# A minibinder against a Lapidilactobacillus phospholipase C/D domain-containing protein

The binder covers a mixed surface on its target, a phospholipase C/D domain-containing protein from Lapidilactobacillus: a lysine-bearing segment with a small hydrophobic loop, a helix with exposed aspartates, and a largely nonpolar patch beside short strands. The 63-residue binder meets it with two helices and a C-terminal loop.

Target sequence: MGSRMMHYVIGRTLAKRYHFSDSFLLGAIAPDVQKNMAVPKDVSHFIERDEHGFGDIKLQRFAQQYQRYWNDEFVQGYYCHLIADEVWLQGPINQQARQWPFGSIERDQYVDQHYQDFHSFNAILRDHFQLTPPTFTYQLDYPIQEIEPRFLPALVQDLVADFKDQQQPLKVLTEKQVFDYLDKSIAAYEQTL

Starting binder: MSPNKRRLEEMARRFAAVLGLDYRDVYEKMAALIKKFSPDVDPDNFEGFDFDNFDFNDFLLPF

Predicted complex (target, then binder):
Amino acid sequence: MGSRMMHYVIGRTLAKRYHFSDSFLLGAIAPDVQKNMAVPKDVSHFIERDEHGFGDIKLQRFAQQYQRYWNDEFVQGYYCHLIADEVWLQGPINQQARQWPFGSIERDQYVDQHYQDFHSFNAILRDHFQLTPPTFTYQLDYPIQEIEPRFLPALVQDLVADFKDQQQPLKVLTEKQVFDYLDKSIAAYEQTL
Amino acid sequence: MSPNKRRLEEMARRFAAVLGLDYRDVYEKMAALIKKFSPDVDPDNFEGFDFDNFDFNDFLLPF
Repeated sequence: MGSRMMHYVIGRTLAKRYHFSDSFLLGAIAPDVQKNMAVPKDVSHFIERDEHGFGDIKLQRFAQQYQRYWNDEFVQGYYCHLIADEVWLQGPINQQARQWPFGSIERDQYVDQHYQDFHSFNAILRDHFQLTPPTFTYQLDYPIQEIEPRFLPALVQDLVADFKDQQQPLKVLTEKQVFDYLDKSIAAYEQTL
Repeated sequence: MSPNKRRLEEMARRFAAVLGLDYRDVYEKMAALIKKFSPDVDPDNFEGFDFDNFDFNDFLLPF
């Protein structure tokens, strides 16, 4: 799925375009706090698995669970994150990872190279979009069961640290693949407005 | 048992519940990934392993 920086780019682009607040931006990165909580993605990403263990994001389950708060910008940011992850799962980058059997050495090597490319994209996207590290001042009255608010500061610090990455030659991802993903994710969220 | 080894076992149990696997098999895979991609970490205690900058999800959970 897309990196913290990619979700930040998507969220910031939409927030600037539609005048959303820092609540939307925090929501757009918040589901990845599951890493700081040391748990699988399934709860915060609303994933259900088929008989083979392959996960799919249940956007309608999220929408039904949070329909009372649908106009809350944190909830809309969260929804944007899930949409962007769905675009990733259905897209060519995830299809490319599937060419190797799950659990194989070749797949694990590809995943490792893919994460090395995420570090390079932290620099590429920062410089392309002229981004600055986030300074969230939003104080959260937390409505979301899947997120432990005490871990959100650590997630934000991880994003701040992503701004320090340097570009290296890309190994398995291309700029076209990543920019197409960002554009498709923005368009997919806009279709829900 | 070291704090990091305990943390890895707890994480393995949570992932094993999602995968429908024996947690010991998940633990062995996690330990092998750490050895492969963080070779300076002591495999007997995992002290020095940076859990916050390594995401087991894409290695362990299919999508």

All structures and binding outcomes here are computational predictions, and none has been measured. Each mutant is made from the incumbent, the best design so far, and compared with it.

## 1. K36P/D55R

K36P/D55R ranks lower than the starting design and is dropped. Originally, binder D55 in the loop forms a salt bridge with target K41 and lies against target K35, while binder K36 in helix 2 only grazes the target. The mutant cannot be placed reliably, so its contacts are unknown. Arginine may be repelled by the lysines, and proline may distort the helix.

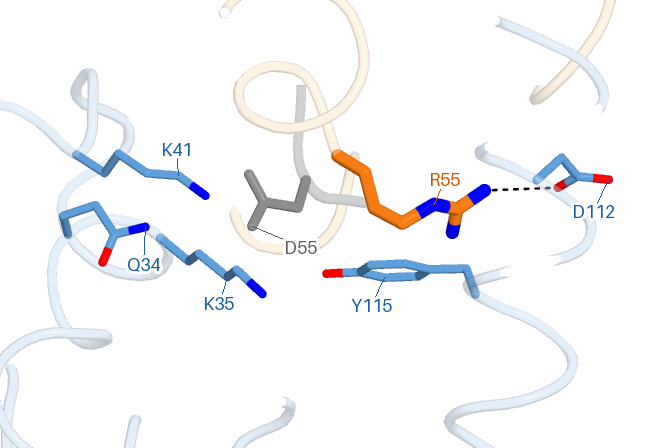
D55R, with the old side chain in gray, the new one in orange, and target residues including K35, K41 and Y115 in blue. Dashes in these pictures mark polar contacts in a single prediction; the text goes by what most predictions agree on, which may be fewer bonds.

## 2. N57D

N57D is predicted to boost binding and is carried forward. Like asparagine, this loop aspartate rests on target P40 and K41 and hydrogen-bonds to the K41 backbone. Neighboring binder D58 gains a salt bridge to that lysine. Extra negative charge near K41 plausibly outweighs repulsion from nearby target D42.

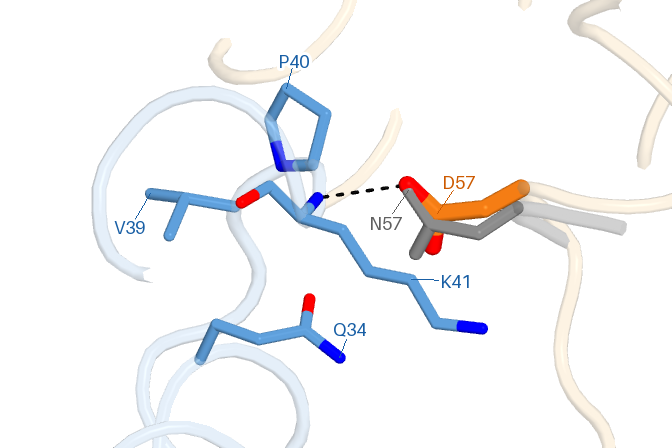
N57D beside target V39, P40 and K41.

## 3. F37M

F37M is predicted to be neutral, so the incumbent stays. Methionine in helix 2 covers target D108 and D112 as phenylalanine does, with contacts both gained and lost elsewhere. An aromatic ring appears unnecessary here.

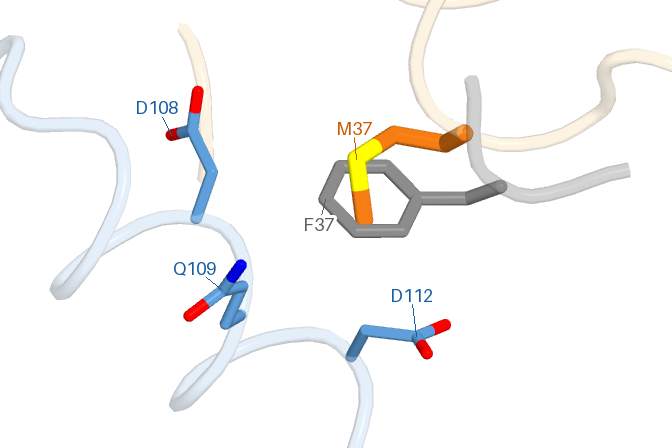
F37M with target D108, Q109 and D112.

## 4. R14Y/F37L

The R14Y/F37L mutant ranks far worse. In the incumbent, binder R14 in helix 1 hydrogen-bonds to the backbone of target M37 and lies over target A38 and V39, while binder F37 meets the target's acidic helix. No dependable bound structure emerges for the mutant. Since position 37 tolerates methionine, losing arginine's long hydrogen-bond donor is a reasonable suspect, but neither substitution is tested alone.

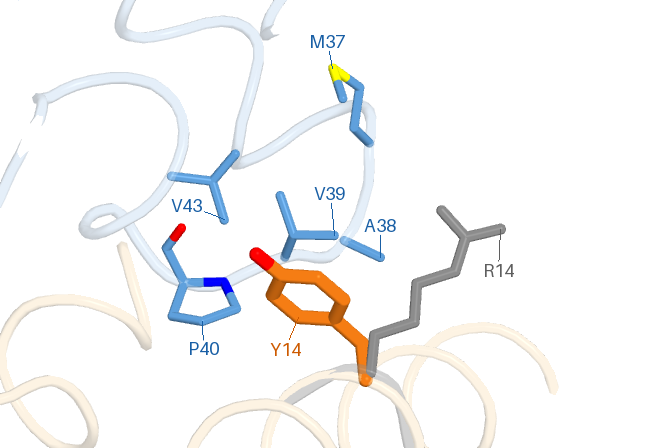
R14Y, laid onto the earlier design's pose, near target M37, A38 and V39.

## 5. L61E

L61E is predicted to diminish binding. The loop leucine leans on target R49, and glutamate keeps that contact while adding a salt bridge to the arginine. The new charge pair may not repay the cost of stripping water from a carboxylate and giving up nonpolar surface.

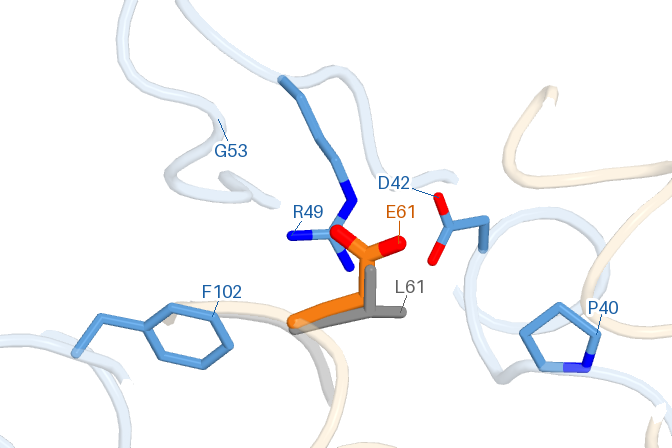
L61E among target P40, D42, R49 and F102.

## 6. L61I/F63M

Together, L61I/F63M rank below the incumbent. Isoleucine still touches target R49. At the binder's C-terminus, methionine keeps target I47 and L89 and adds G55, but loses phenylalanine's contacts with target M1 and R49 and its backbone hydrogen bond to target R98. Either the branching of isoleucine or the flexibility of methionine could impair the loop's fit.

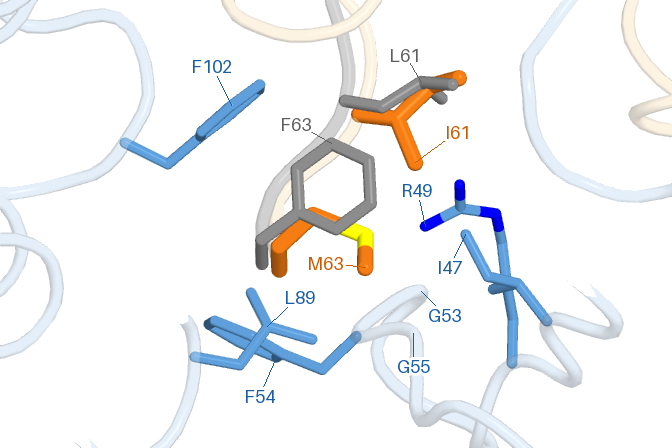
F63M and L61I with target I47, R49, G55 and L89.

## 7. F15Y/F63N

F15Y/F63N ranks higher and becomes the incumbent. In helix 1, tyrosine retains phenylalanine's packing against target V39 and P40 and also reaches A38. Binder K36 gains a salt bridge to target D108. Meanwhile, binder N63 keeps only target L89 from the former F63 contacts, and binder P62 loses its backbone hydrogen bond to target G55. A gain at position 15 may be masking a cost at 63, though this pair alone cannot show that.

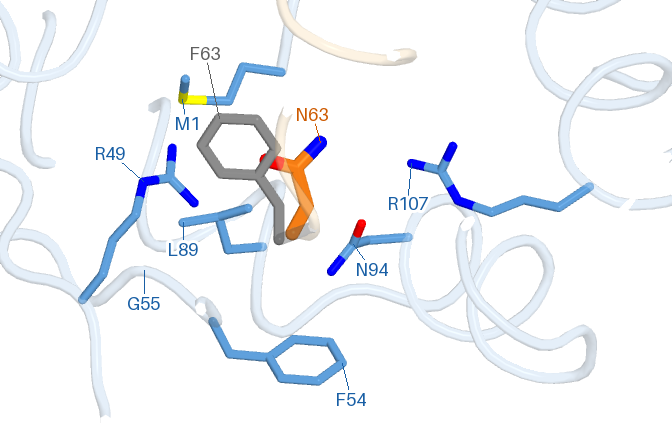
F63N near target M1, R49, G55 and L89.

## 8. K36R

With K36R, the ranking is essentially unchanged and lysine is retained. Either side chain forms a salt bridge from helix 2 to target D108, suggesting that both supply a suitable positive charge in this design.

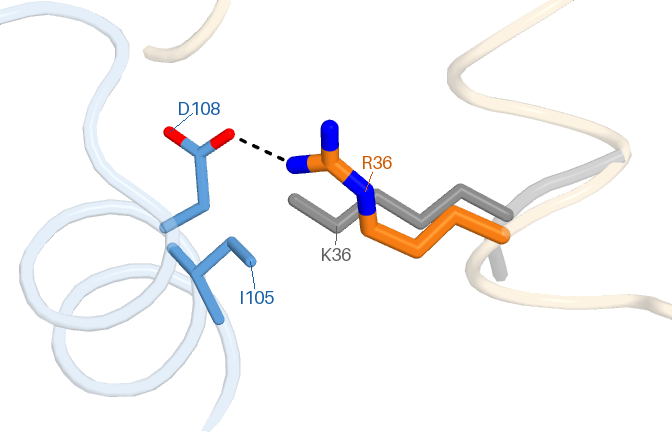
K36R next to target I105 and D108.

## 9. F59M

F59M is predicted to be deleterious. The loop phenylalanine lies against target D108 and V111, whereas methionine contacts V111 and D112. The backbone of binder D58 also loses its hydrogen bond to target R107. A rigid ring may hold this stretch against the target helix better than a flexible chain does.

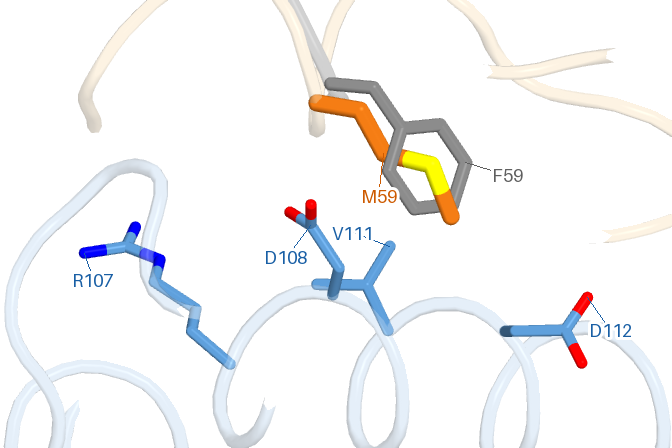
F59M with target R107, D108, V111 and D112.

## 10. N63F

The reversion N63F is predicted to be beneficial and is kept. Where asparagine reaches only target L89, the ring also contacts target M1, I47 and G55, and binder P62 recovers its backbone hydrogen bond to G55. This largely nonpolar site appears to prefer a large hydrophobic group. The new incumbent differs from mutant 2 only by F15Y, so the successive improvements also support a benefit from that tyrosine.

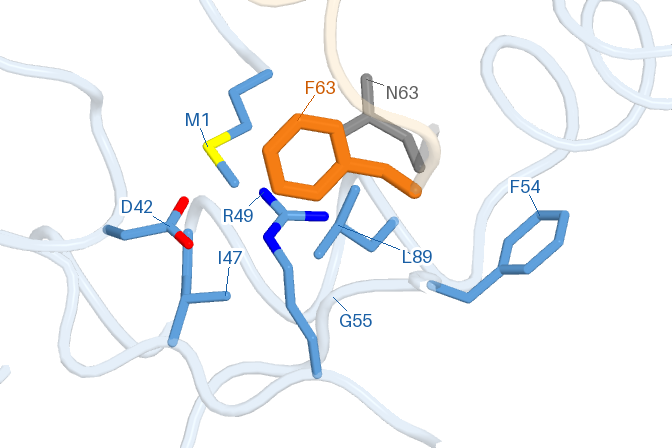
N63F among target M1, I47, G55 and L89.

## 11. F59A

F59A is predicted to diminish binding sharply. In the incumbent, the ring spans target D108, V111 and D112. Alanine loses all of these and merely brushes target F102, and the backbone bond from binder D58 to target R107 disappears again. Together with F59M, this suggests that both bulk and shape matter here.

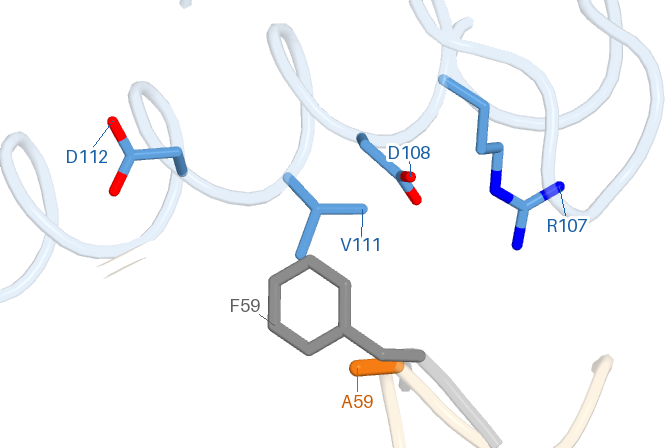
F59A beside target R107, D108, V111 and D112.

## 12. F59Y/L61F

The double substitution F59Y/L61F ranks worse. Tyrosine stays on target D108 and V111 and hydrogen-bonds to the D112 backbone. Binder F61 keeps leucine's contact with target R49 and adds a backbone bond to target R107. However, binder P62 loses its backbone bonds to target R49 and G55, and binder F63 leaves target M1. The larger side chains may unseat the end of the loop, but their separate effects are unknown.

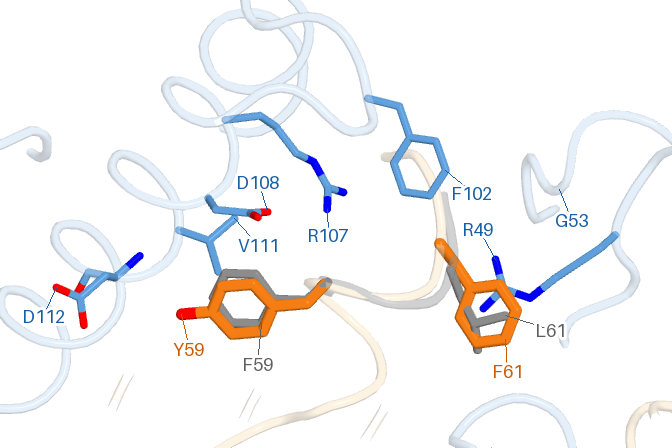
F59Y and L61F with target R49, R107, D108, V111 and D112.

## 13. F37D/F51Y

F37D/F51Y ranks about level with the incumbent and is not adopted. Aspartate gives up phenylalanine's packing against target D108 and D112 and finds no lasting partner. In the loop, position 51 goes from a backbone hydrogen bond with target K35 to a glancing touch. These contacts may be dispensable here, or offset by changes along helix 1, where binder R14 gains a bond to the backbone of target A38.

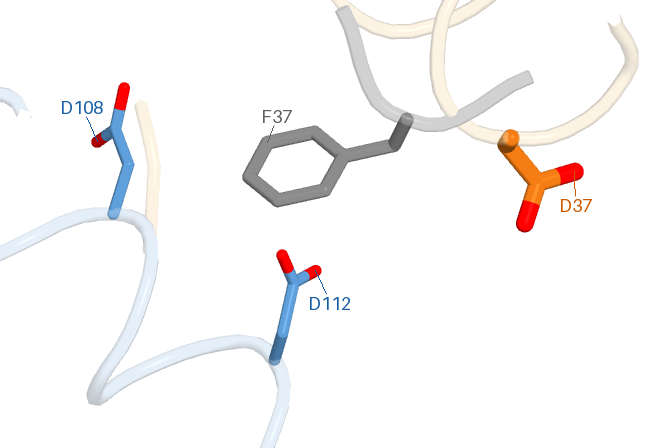
F37D with target D108 and D112.

## 14. L61Q

For L61Q, the prediction is diminished binding. Glutamine still lies against target R49, but elsewhere the binder's loop loses backbone bonds to target K35 and the salt bridge from D58 to target K41. Since glutamate also ranks lower, the likelier problem is polarity or shape, rather than negative charge alone.

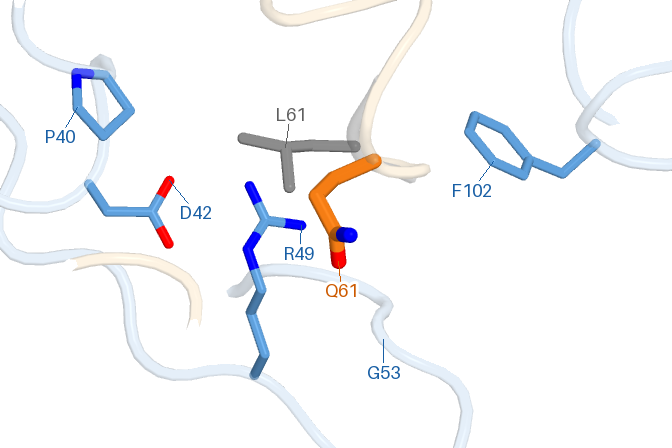
L61Q near target P40, D42, R49 and F102.

## 15. M11F/K36R

M11F/K36R is predicted to boost binding, and both substitutions enter the incumbent. In helix 1, phenylalanine extends methionine's contact with target A38 to K35. Binder R36 preserves the salt bridge to target D108 and adds a hydrogen bond to the backbone of target I105. Binder R7 also gains a bond to the backbone of target N36. The neutral result for K36R in an earlier design points toward the added ring, though M11F is never tested alone and the two may cooperate.

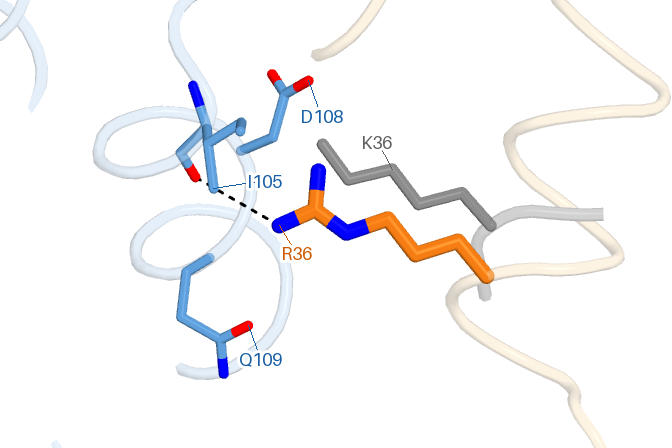
K36R alongside target I105, D108 and Q109.

## 16. R7E/F51Q

R7E/F51Q ranks far lower. Glutamate in helix 1 cannot donate arginine's hydrogen bond to the backbone of target N36, and it makes no persistent target contact. Binder Q51 gains a backbone bond to target K35, which phenylalanine only skims. The charge reversal may loosen helix 1, or removing the ring may alter the loop's shape; the pair does not distinguish these explanations.

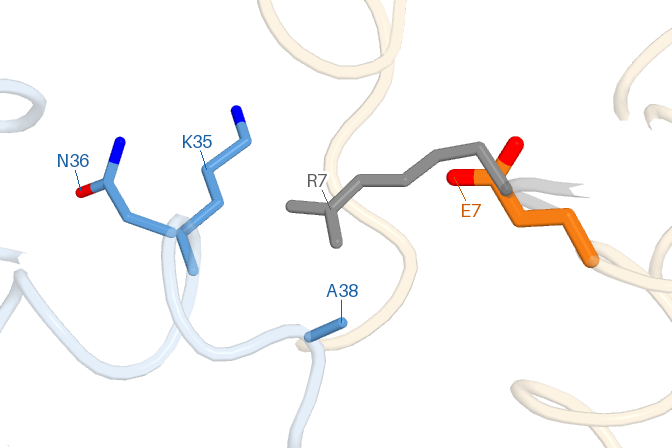
R7E near target K35, N36 and A38.

## 17. F37S/F51H

F37S/F51H is predicted to be strongly deleterious. Serine loses the ring's packing against target D108 and D112, while histidine, like the phenylalanine it replaces, scarcely reaches target K35. Helix 1 also loses contacts with target N36 and A38. Mutant 13 sheds the same position 37 packing without a penalty, so that loss alone does not explain the size of this drop.

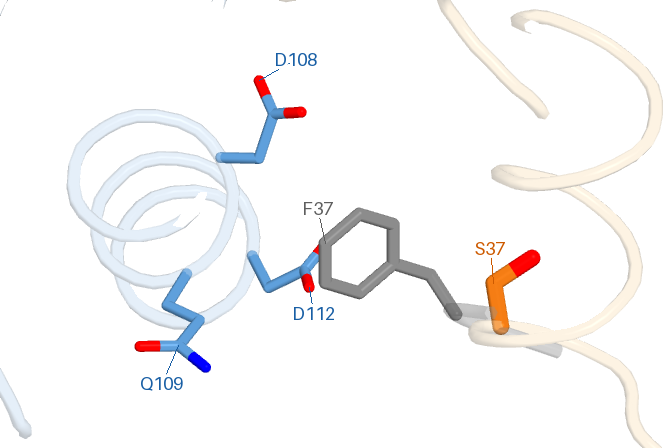
F37S with target D108, Q109 and D112.

## 18. D58R/F59Y

The D58R/F59Y mutant ranks far worse, leaving the incumbent in place. Arginine lies against target V111 and Y115 but lacks aspartate's hydrogen bond to Y115 and its backbone bond to target R107. Binder Y59 hydrogen-bonds to target R107 and D112, yet the binder shifts position and helix 1 loses its bonds to the backbones of target N36 and M37. A long positive side chain may be disruptive here, although F59Y, also present in the lower-ranking mutant 12, could contribute.

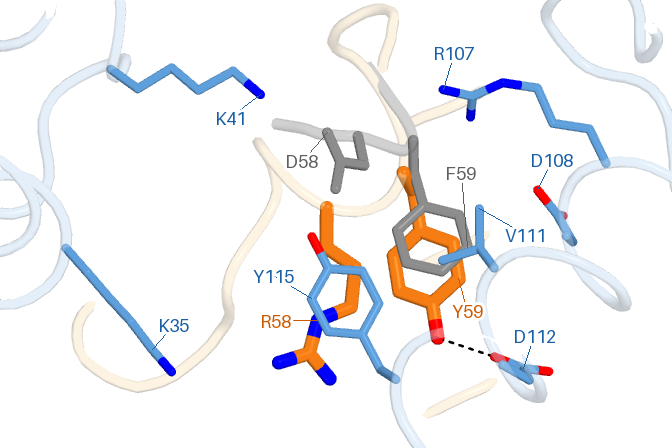
F59Y and D58R among target K41, R107, V111, D112 and Y115.

## The best design and what this target wants

The overall best is mutant 15, which carries M11F/F15Y/K36R/N57D. It ranks far better than the starting design, and its interface is predicted with confidence.

Final binder: MSPNKRRLEEFARRYAAVLGLDYRDVYEKMAALIKRFSPDVDPDNFEGFDFDNFDFDDFLLPF

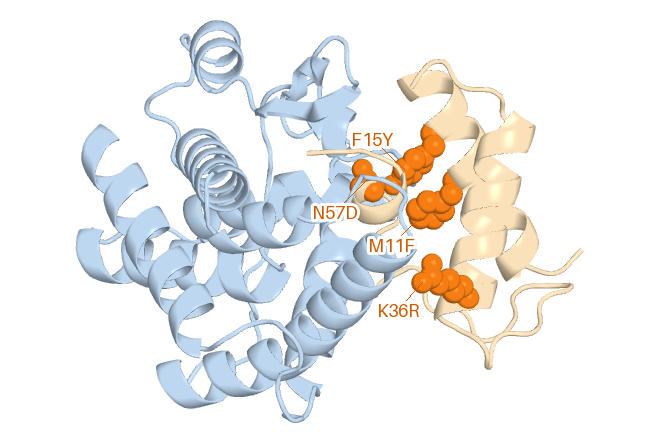
The final complex, with the target in pale blue, the binder in pale orange, and side chains that differ from the start as orange spheres.

The predictions favor a binder loop that ends in well-fitted hydrophobic side chains: F59 against target D108, V111 and D112, L61 against target R49, and F63 among target M1, I47 and L89. Single substitutions support each of these. Between L61 and F63, binder P62 supplies backbone hydrogen bonds to the target's strands. Earlier in the loop, the favored design is acidic, with binder D57 beside target K41, and binder D55 and D58 hydrogen-bonded to target Y115.

On helix 1, the predictions favor aromatic F11 and Y15 over the target surface around A38, with binder R7 and R14 donating hydrogen bonds to the target backbone. Most of that evidence comes from paired substitutions. On helix 2, a positive residue at binder position 36 complements target D108, while position 37 accepts methionine as well as phenylalanine.

The predictions disfavor a small or flexible residue at binder position 59 and the polar replacements tried at 61 and 63. Less certainly, they disfavor arginine at 55 or 58, proline at 36, and loss of the arginines at 7 and 14. An added salt bridge or hydrogen bond does not ensure better predicted binding, especially when it comes at the expense of the loop's hydrophobic fit or backbone contacts.